# Fitting an antibody to a lysine-rich face of a DUF7669 protein

Lysine is an awkward partner: its charged tip wants water or a carboxylate, while its stem is greasy. This site on a bacterial DUF7669 domain-containing protein mixes lysines with hydrophobic side chains and loop backbone, so a binder must cover nonpolar surface without stranding charges. Every structure and binding effect described here is inferred by computation rather than measured.

The target: MGAKEEVLAAAKIVIKSRGINEFAVGEVIQYMQKNKTKYKEPTIRSQIVSRCCVNSPKHHDDQYKYFKRIRKNTYKILEF

The starting antibody Fv: VH: EVQLVESGGGLVQPGGSLRLSCAASGFTISSSSMSWVRQAPGKGLEWVSVIDILGDTYYADSVKGRFTISRHNSKNTLYLQMNSLRAEDTAVYYCARRHVYAYVWGQGTTVTVSS VL: DIVMTQSPSFLSASVGDRVTITCRASQGIDSYDLAWYQQKPGKAPKLLIYAASSLQSGVPSRFSGSGSGTEFTLTISSLQPEDFATYYCQQHGLFLRLTFGQGTKLEIK

Co-folded model of the target and the binder:
């Protein structure tokens, strides 16, 4: 399971716990760290805010459409 | 161009089995959530099942334990295995691709469950 | 589960009329998850509006959507002959558990 897949799986768990399709970056990082992920925090953060975020300010050639930033430090899962 | 083509519908007796196929083109099936939705004659739309991009599956209560959604990534094809069929399962079955906010639909395949 | 209720279930109207169809959710839903579809007999549903108010590419501008929370509307500003169809609202839950309204059949007067 690559970084983007592990991040998406963790985000699904976070939103299930909240009961609403919204999460903060820190919640996903905290979940993955508690579950002993091999990925470091900057890598996890980059997946959420940039590489897998449709409205990221930076363009990526391999961008995935998993997340959208809906307000400051708040993201929604678009693709499950 | 994204296309979804359902097949495998037909006439089957109650208690019988049928496997529906949905051939996808224009996208990689494993990169999208894929759903089955059915419509009984003269009735509205009813969700049946979904397989998400992580491979997790979910079912409507009316079909849970009888139907199995699956996909074959190298064939780019979605399946619905329907067992223990009932008269109430008679419907047009659509496969649907979720893309971001909305769904793209196939044209449907008809399943008739009748003695 | 969230129940989606459309009103009216049946509507008779004339070409040129302004038509409004309402969809009510049993509890608040995310507007990004709300869509409207048109279906003609023997055809698959066709997407009209996504994210409550965004017009799908290729859909005429006489179609519009609005609403948030528990109440959403689809409006056809000037009904055309090709608009006589059944209309569905649709939302999805956290894990794409889809819920459809019961449909609104729009017929020629």
């Amino acid at each position: 399971m690559g970084a983007k897949e592990e991040v998406l799986a963790a985000a699904k768990i976070v939103i299930k716990s909240r009961g609403i399709n919204e999460f903060a970056v820190g919640e996903v990082i905290q979940y993955m760290q508690k579950n002993k992920t091999k990925y470091k925090e900057p890598t996890i953060r980059s997946q959420i805010v940039s590489r897998c975020c449709v409205n990221s300010p930076k363009h990526h050639d391999d961008q995935y459409k998993y997340f959208k930033r809906i307000r400051k430090n708040t993201y929604k899962i678009l693709e499950f | 161009e994204v296309q979804l083509v359902e097949s495998g519908g037909g006439l089957v007796q109650p208690g019988g089995s049928l496997r529906l196929s949905c051939a996808a083109s224009g996208f990689t099936i494993s990169s999208s959530s894929m759903s089955w939705v059915r419509q009984a004659p003269g009735k509205g739309l009813e969700w049946v099942s979904v397989i998400d991009i992580l491979g997790d599956t979910y079912y409507a209560d009316s079909v849970k334990g009888r139907f199995t959604i699956s996909r074959h990534n190298s064939k780019n094809t979605l399946y619905l295995q329907m067992n223990s069929l009932r008269a109430e399962d008679t419907a047009v079955y659509y496969c649907a691709r979720r893309h971001v906010y909305a769904y793209v639909w196939g044209q449907g395949t008809t399943v008739t469950v009748s003695s | 589960d969230i129940v989606m209720t459309q009103s009216p279930s049946f509507l008779s109207a004339s070409v040129g009329d302004r038509v409004t169809i309402t969809c009510r959710a049993s509890q608040g839903i995310d507007s990004y998850d709300l869509a409207w579809y048109q279906q003609k007999p023997g055809k698959a549903p066709k997407l009209l509006i996504y994210a409550a108010s965004s017009l799908q590419s290729g859909v005429p501008s006489r179609f519009s959507g609005s609403g948030s929370g528990t109440e959403f509307t689809l409006t056809i500003s000037s009904l055309q002959p090709e608009d006589f169809a059944t209309y569905y609202c649709q939302q999805h839950g956290l894990f794409l558990r889809l819920t459809f309204g019961q449909g609104t059949k729009l017929e020629i007067k």

Heavy- and light-chain residues carry the prefixes H: and L:, target residues carry none, and numbering is sequential along each chain. Each mutant is built on and compared with the template, the best design so far.

## 1. L:Q56E/L:G93S

Neither L:Q56 in CDR-L2 nor L:G93 in CDR-L3 has a lasting contact with the target. The pair is expected to lower affinity, and the template stays.

The new residues make no steady contact either. Elsewhere, H:Y58 gains a hydrogen bond to K12, H:L54 loses K12, H:Y101 loses L78, and L:L94 trades G19 for I77 and F80. Any harm is probably indirect.

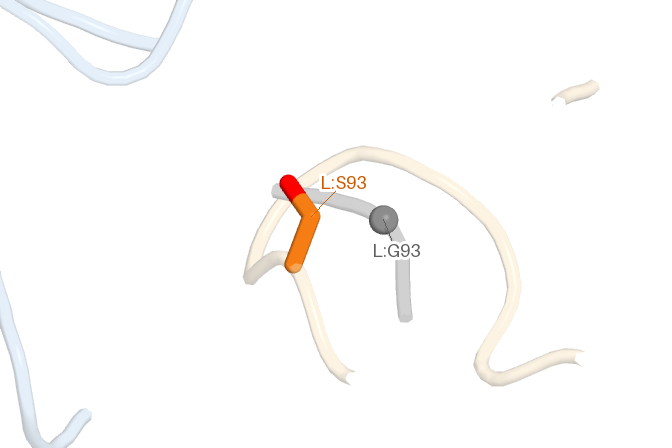
L:G93S, with no target residue close enough to draw; close-ups show old side chains in gray, new ones in orange and target residues in blue. These views use one predicted model apiece and draw its polar contacts as dashes; the text counts only contacts that most of the models share.

## 2. H:D52T/H:L54G

In CDR-H2, H:D52 pairs with K12 and touches F80, while H:L54 lies along the helix at E5, L8, A9 and K12. In the predictions, this change seems to hurt badly.

The mutant cannot be placed reliably. Glycine strips away the leucine's helix-covering surface, a plausible cause, though the threonine may contribute.

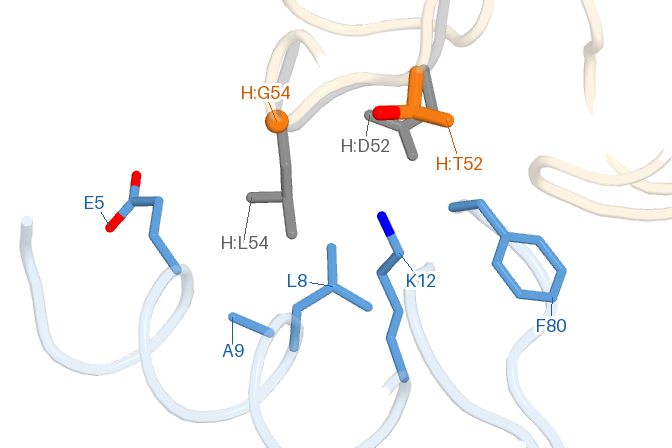
H:D52T/H:L54G overlaid on the template's pose, with E5, L8, A9, K12 and F80.

## 3. H:L54Y/L:D30E

The same helix-facing leucine changes along with L:D30, a CDR-L1 residue salt-bridged to K76. With both substitutions installed, the antibody is predicted to be a far inferior binder.

No dependable complex emerges. Glutamate keeps the charge, so I suspect the tyrosine fits the helix poorly, but the longer acid is not cleared.

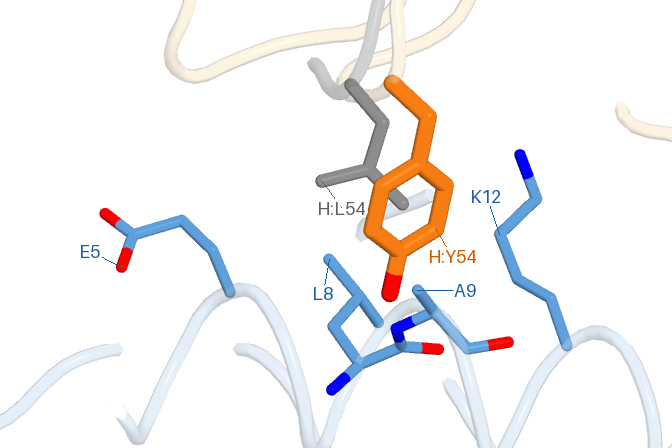
H:L54Y overlaid on the template's pose, beside E5, L8, A9 and K12.

## 4. H:I53W/L:F95Y

H:I53 nestles among L8, Y66, E79 and F80, and shares a main-chain hydrogen bond with F80. L:F95, in CDR-L3, rests against K12, K16 and F80. These substitutions are expected to lower affinity sharply.

The binding mode becomes uncertain. Tryptophan may overfill the isoleucine's niche, a bigger disturbance than adding a hydroxyl to phenylalanine.

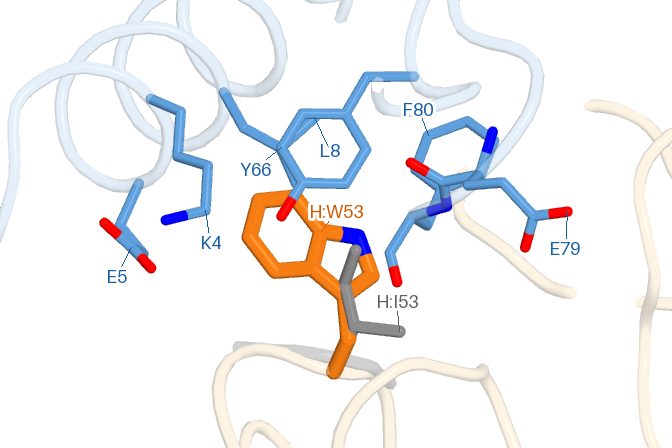
H:I53W overlaid on the template's pose, among K4, E5, L8, Y66, E79 and F80.

## 5. H:D52G/L:H92N

H:D52 contacts K12 and F80, whereas L:H92 in CDR-L3 has no steady partner. The change seems to help in the model, and this mutant becomes the template.

H:G52 only grazes F80, and L:N92 stays out of contact. The salt bridge goes, H:I53 loses L8 and H:L54 loses K12, so contacts do not explain the gain. With H:D56 still pairing with K12, the other aspartate may simply be dispensable.

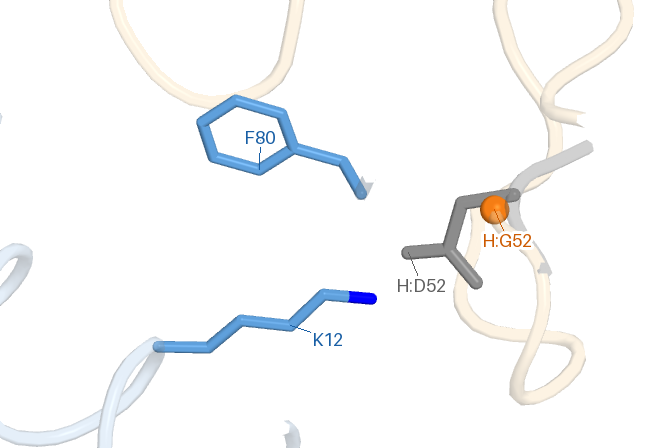
H:D52G beside K12 and F80.

## 6. H:V100L/L:Y32D

H:V100 in CDR-H3 leans on K65 and hydrogen-bonds to E79 through its backbone. L:Y32 in CDR-L1 lies against K68 and K76. The resulting antibody is predicted to be a superior binder, and both substitutions carry forward.

H:L100 keeps the valine's contacts and adds packing against E79, while L:D32 forms salt bridges with both lysines. A carboxylate probably suits this positive patch better than a ring, though the leucine may share the credit.

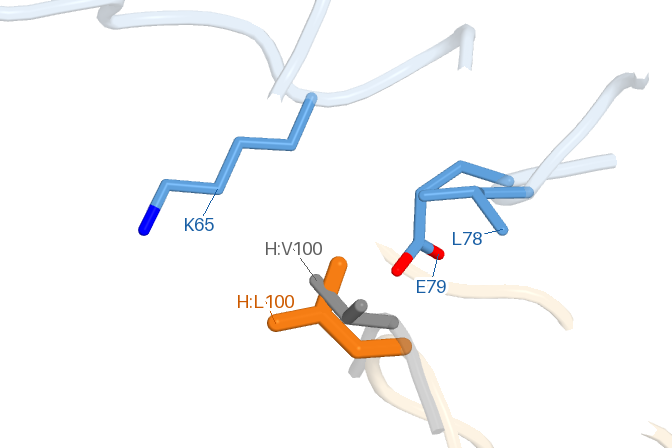
H:V100L with K65, L78 and E79.

## 7. H:R98Y/H:Y101W

In CDR-H3, H:R98 hydrogen-bonds to the L78 backbone, and H:Y101 touches L78 while hydrogen-bonding to K68. Replacing them is expected to lower affinity greatly.

The model finds no convincing arrangement. Tyrosine lacks arginine's flexible reach, and tryptophan has no hydroxyl for K68; either could undo the hold near the target's C-terminus.

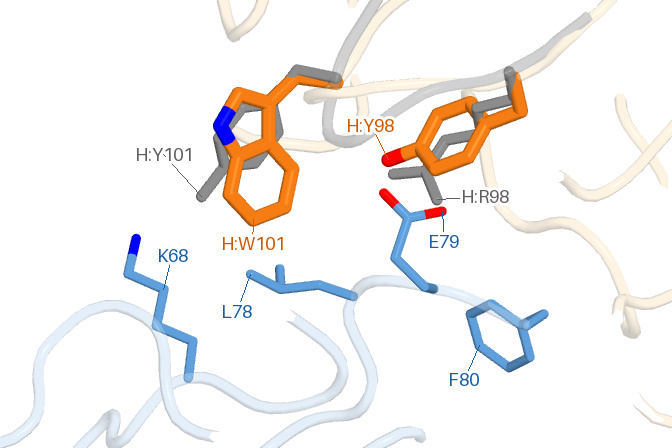
H:R98Y/H:Y101W overlaid on the template's pose, with K68, L78, E79 and F80.

## 8. L:F95Y/L:L96Y

L:F95 now sits among K12, I15, K16 and F80, and neighboring L:L96 touches F80. The double change seems to help predicted binding, giving a new template.

L:Y95 hydrogen-bonds to the K12 backbone while still covering K12, I15 and F80, and L:Y96 takes over K16. H:S33 and H:R98 gain contact with F80, and L:Q27 bonds to the G19 backbone. Although L:D32 loses its K76 salt bridge and L:L94 leaves N21, a polar anchor on a well-seated ring may outweigh that. The result also points to tryptophan as the trouble in mutant 4.

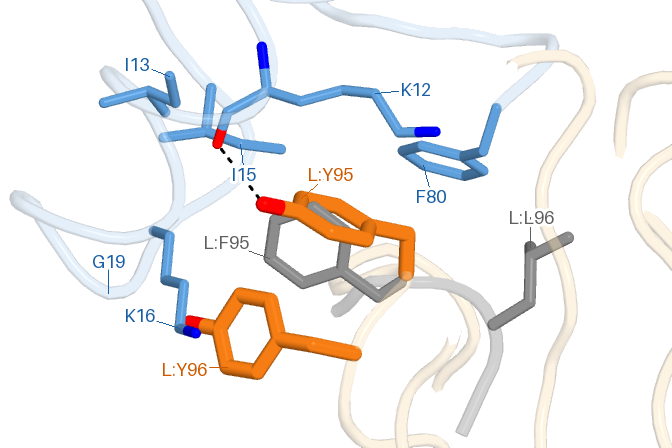
L:F95Y/L:L96Y with K12, I13, I15, K16, G19 and F80.

## 9. H:D56S/H:R98A

H:D56 in CDR-H2 supplies the remaining salt bridge to K12, and H:R98 engages the L78 backbone and F80. With both shortened, the antibody is predicted to be a much poorer binder.

Its position on the target is unresolved. Serine cannot balance the lysine's charge and alanine is unlikely to reach L78, so separate anchors probably fail together.

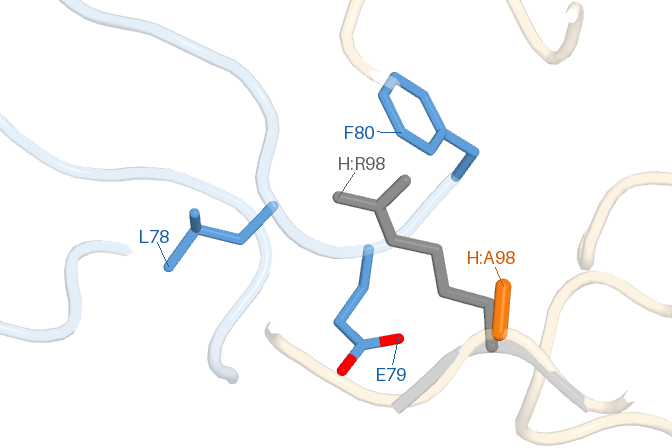
H:R98A overlaid on the template's pose, near L78, E79 and F80.

## 10. H:G52N/L:L94Q

H:G52 merely brushes K12 and F80, while L:L94 covers the loop at G19 and I20. This pair is expected to lower affinity substantially.

There is no trustworthy pose to inspect. Glutamine may be too polar for I20, or asparagine may disturb CDR-H2.

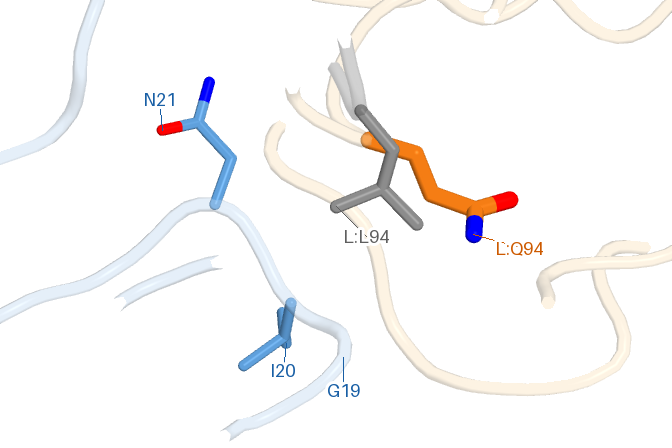
L:L94Q overlaid on the template's pose, beside G19, I20 and N21.

## 11. H:G52F/L:D30Y

The same glycine changes together with L:D30, which lies against K76 and pairs with its charge. Computationally, the change seems to hurt.

H:F52 settles against F80, and L:Y30 touches I70 and hydrogen-bonds to E22. However, the salt bridge is gone, along with the contacts of L:D32 with K76, H:S33 with F80 and L:Q27 with G19. The weakened hold on K76 may be the larger cost.

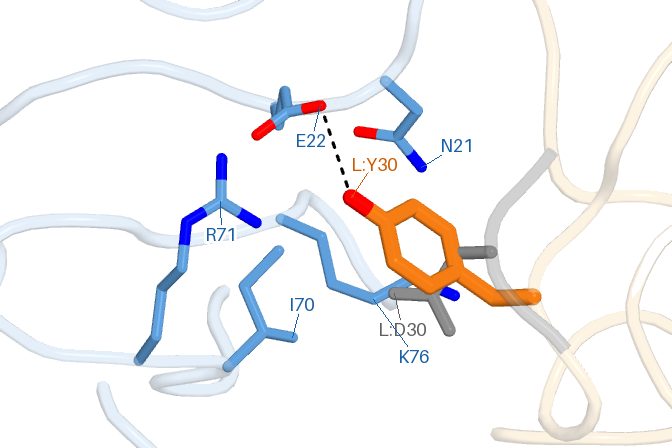
L:D30Y among N21, E22, I70, R71 and K76.

## 12. H:Y58R/L:Y95F

H:Y58 in CDR-H2 skims K16, and L:Y95 bonds to the K12 backbone while touching I15 and F80. With these substitutions, the model predicts an inferior binder.

H:R58 finds no steady partner, and the pose shifts. L:F95 leaves K12 and F80 for I15, K16 and the G19–N21 loop. The hydroxyl may help locate the ring, although an arginine near K16 could also be unwelcome.

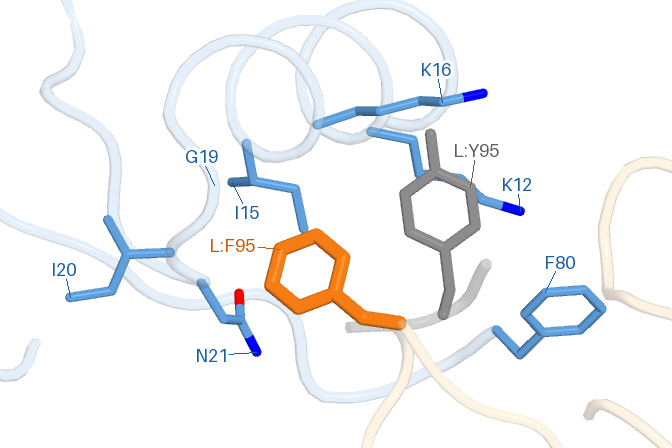
L:Y95F with K12, I15, K16, G19, I20, N21 and F80.

## 13. L:G93P/L:Y95N

In this template, the L:G93 backbone hydrogen-bonds to N21, and L:Y95 spans K12, I15 and F80. The substitutions are expected to lower affinity steeply.

L:P93 loses the N21 bond and scarcely reaches F80, while L:N95 retains only F80. Proline probably constrains the loop, and asparagine looks too small to replace the ring.

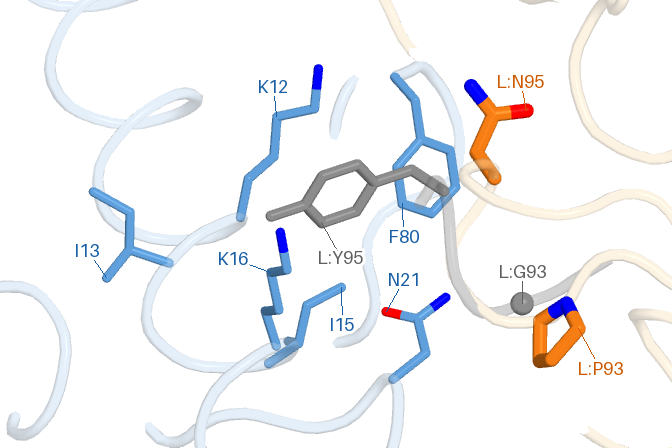
L:G93P/L:Y95N with K12, I13, I15, K16, N21 and F80.

## 14. L:L94Y/L:Y95F

L:L94 rests on G19 and I20, next to L:Y95 with its hydrogen bond to K12. This change seems to hurt predicted binding.

L:Y94 keeps the loop contacts and adds hydrogen bonds to the G19 and I20 backbone. L:F95 keeps the packing but loses the K12 bond, while L:Q27 releases G19 and L:D32 slips off K76. Alongside mutant 12, this suggests the hydroxyl at L:95 matters, though neither tests it alone.

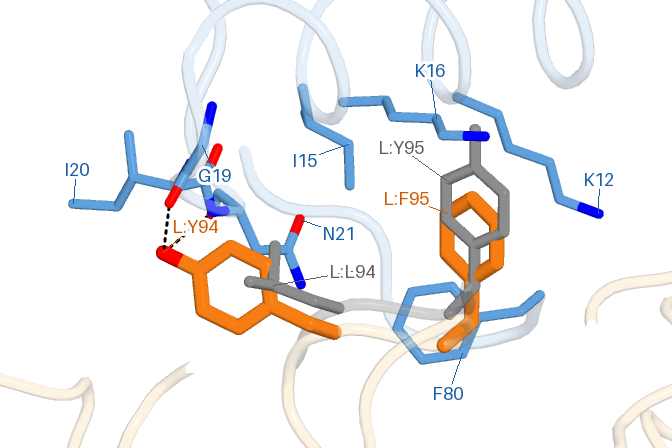
L:L94Y/L:Y95F with K12, I15, K16, G19, I20, N21 and F80.

## 15. L:D33S/L:L94E

L:D33 in CDR-L1 forms a salt bridge with K76, and L:L94 shields G19 and I20. With serine and glutamate installed, the antibody is predicted to bind far less well.

L:S33 hardly reaches K76, and L:E94 has no lasting contact. The likely problem is charge removed where it has a partner and added against nonpolar surface.

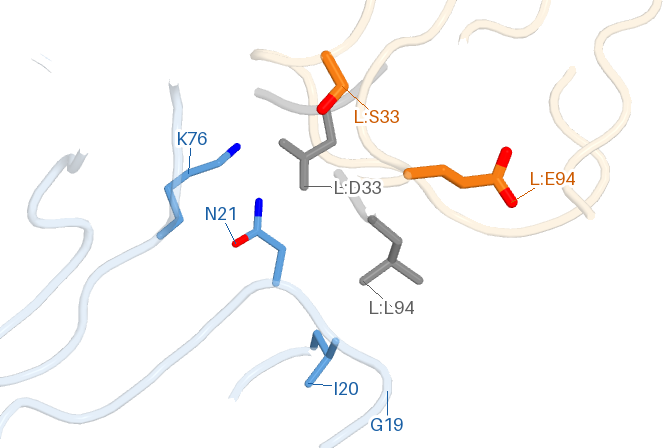
L:D33S/L:L94E with G19, I20, N21 and K76.

## 16. L:G28F/L:Y96H

L:G28 in CDR-L1 just approaches I20, and L:Y96 lies against K16. The pair is expected to lower affinity.

L:F28 gains packing against I20 and L:H96 keeps K16, but H:L100 loses its backbone bond to E79 and L:D30 its close packing with K76. A local gain may come at the price of fit elsewhere.

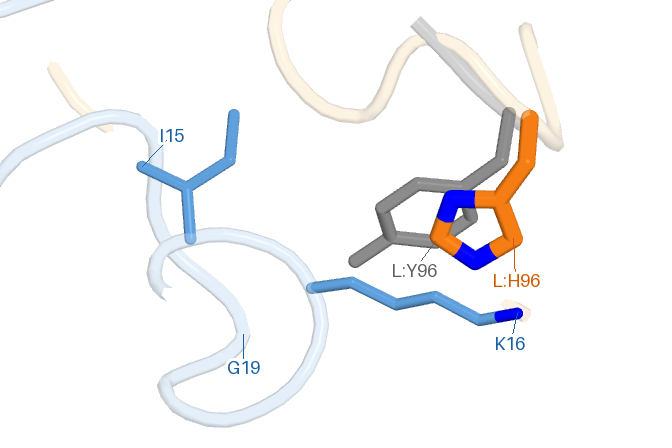
L:Y96H near I15, K16 and G19.

## What this target wants

The best design is mutant 8, which carries H:D52G/H:V100L/L:Y32D/L:H92N/L:F95Y/L:L96Y. It is predicted to bind far better than the start, with a confidently modelled interface.

Its sequence: VH: EVQLVESGGGLVQPGGSLRLSCAASGFTISSSSMSWVRQAPGKGLEWVSVIGILGDTYYADSVKGRFTISRHNSKNTLYLQMNSLRAEDTAVYYCARRHLYAYVWGQGTTVTVSS VL: DIVMTQSPSFLSASVGDRVTITCRASQGIDSDDLAWYQQKPGKAPKLLIYAASSLQSGVPSRFSGSGSGTEFTLTISSLQPEDFATYYCQQNGLYYRLTFGQGTKLEIK

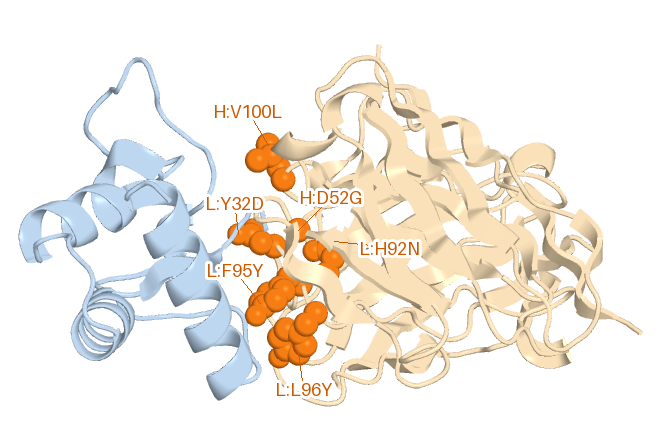
The final complex, with the target in pale blue, the binder in pale orange and side chains that differ from the start as orange spheres.

Because substitutions came in pairs, individual preferences remain inferences. The predictions favor aspartates facing the lysines: L:D30 and L:D33 at K76, L:D32 at K68, and H:D56 at K12. They favor aliphatic side chains at H:I53 beside E79 and F80, H:L54 on the helix, H:L100 at K65 and E79, and L:L94 over G19 and I20.

Polar anchors complete the fit, with H:R98 reaching the L78 backbone, H:Y101 bonding to K68, and L:Y95 bonding to the K12 backbone while its ring covers I15 and F80. Tyrosine also suits L:96, against K16, and glycine is favored at H:52 and L:93.

The predictions argue against large aromatics at H:53 and H:54, glutamine or glutamate at L:94, and removing H:R98 or the aspartates at K76. They also caution against accepting a new contact when it loosens established ones.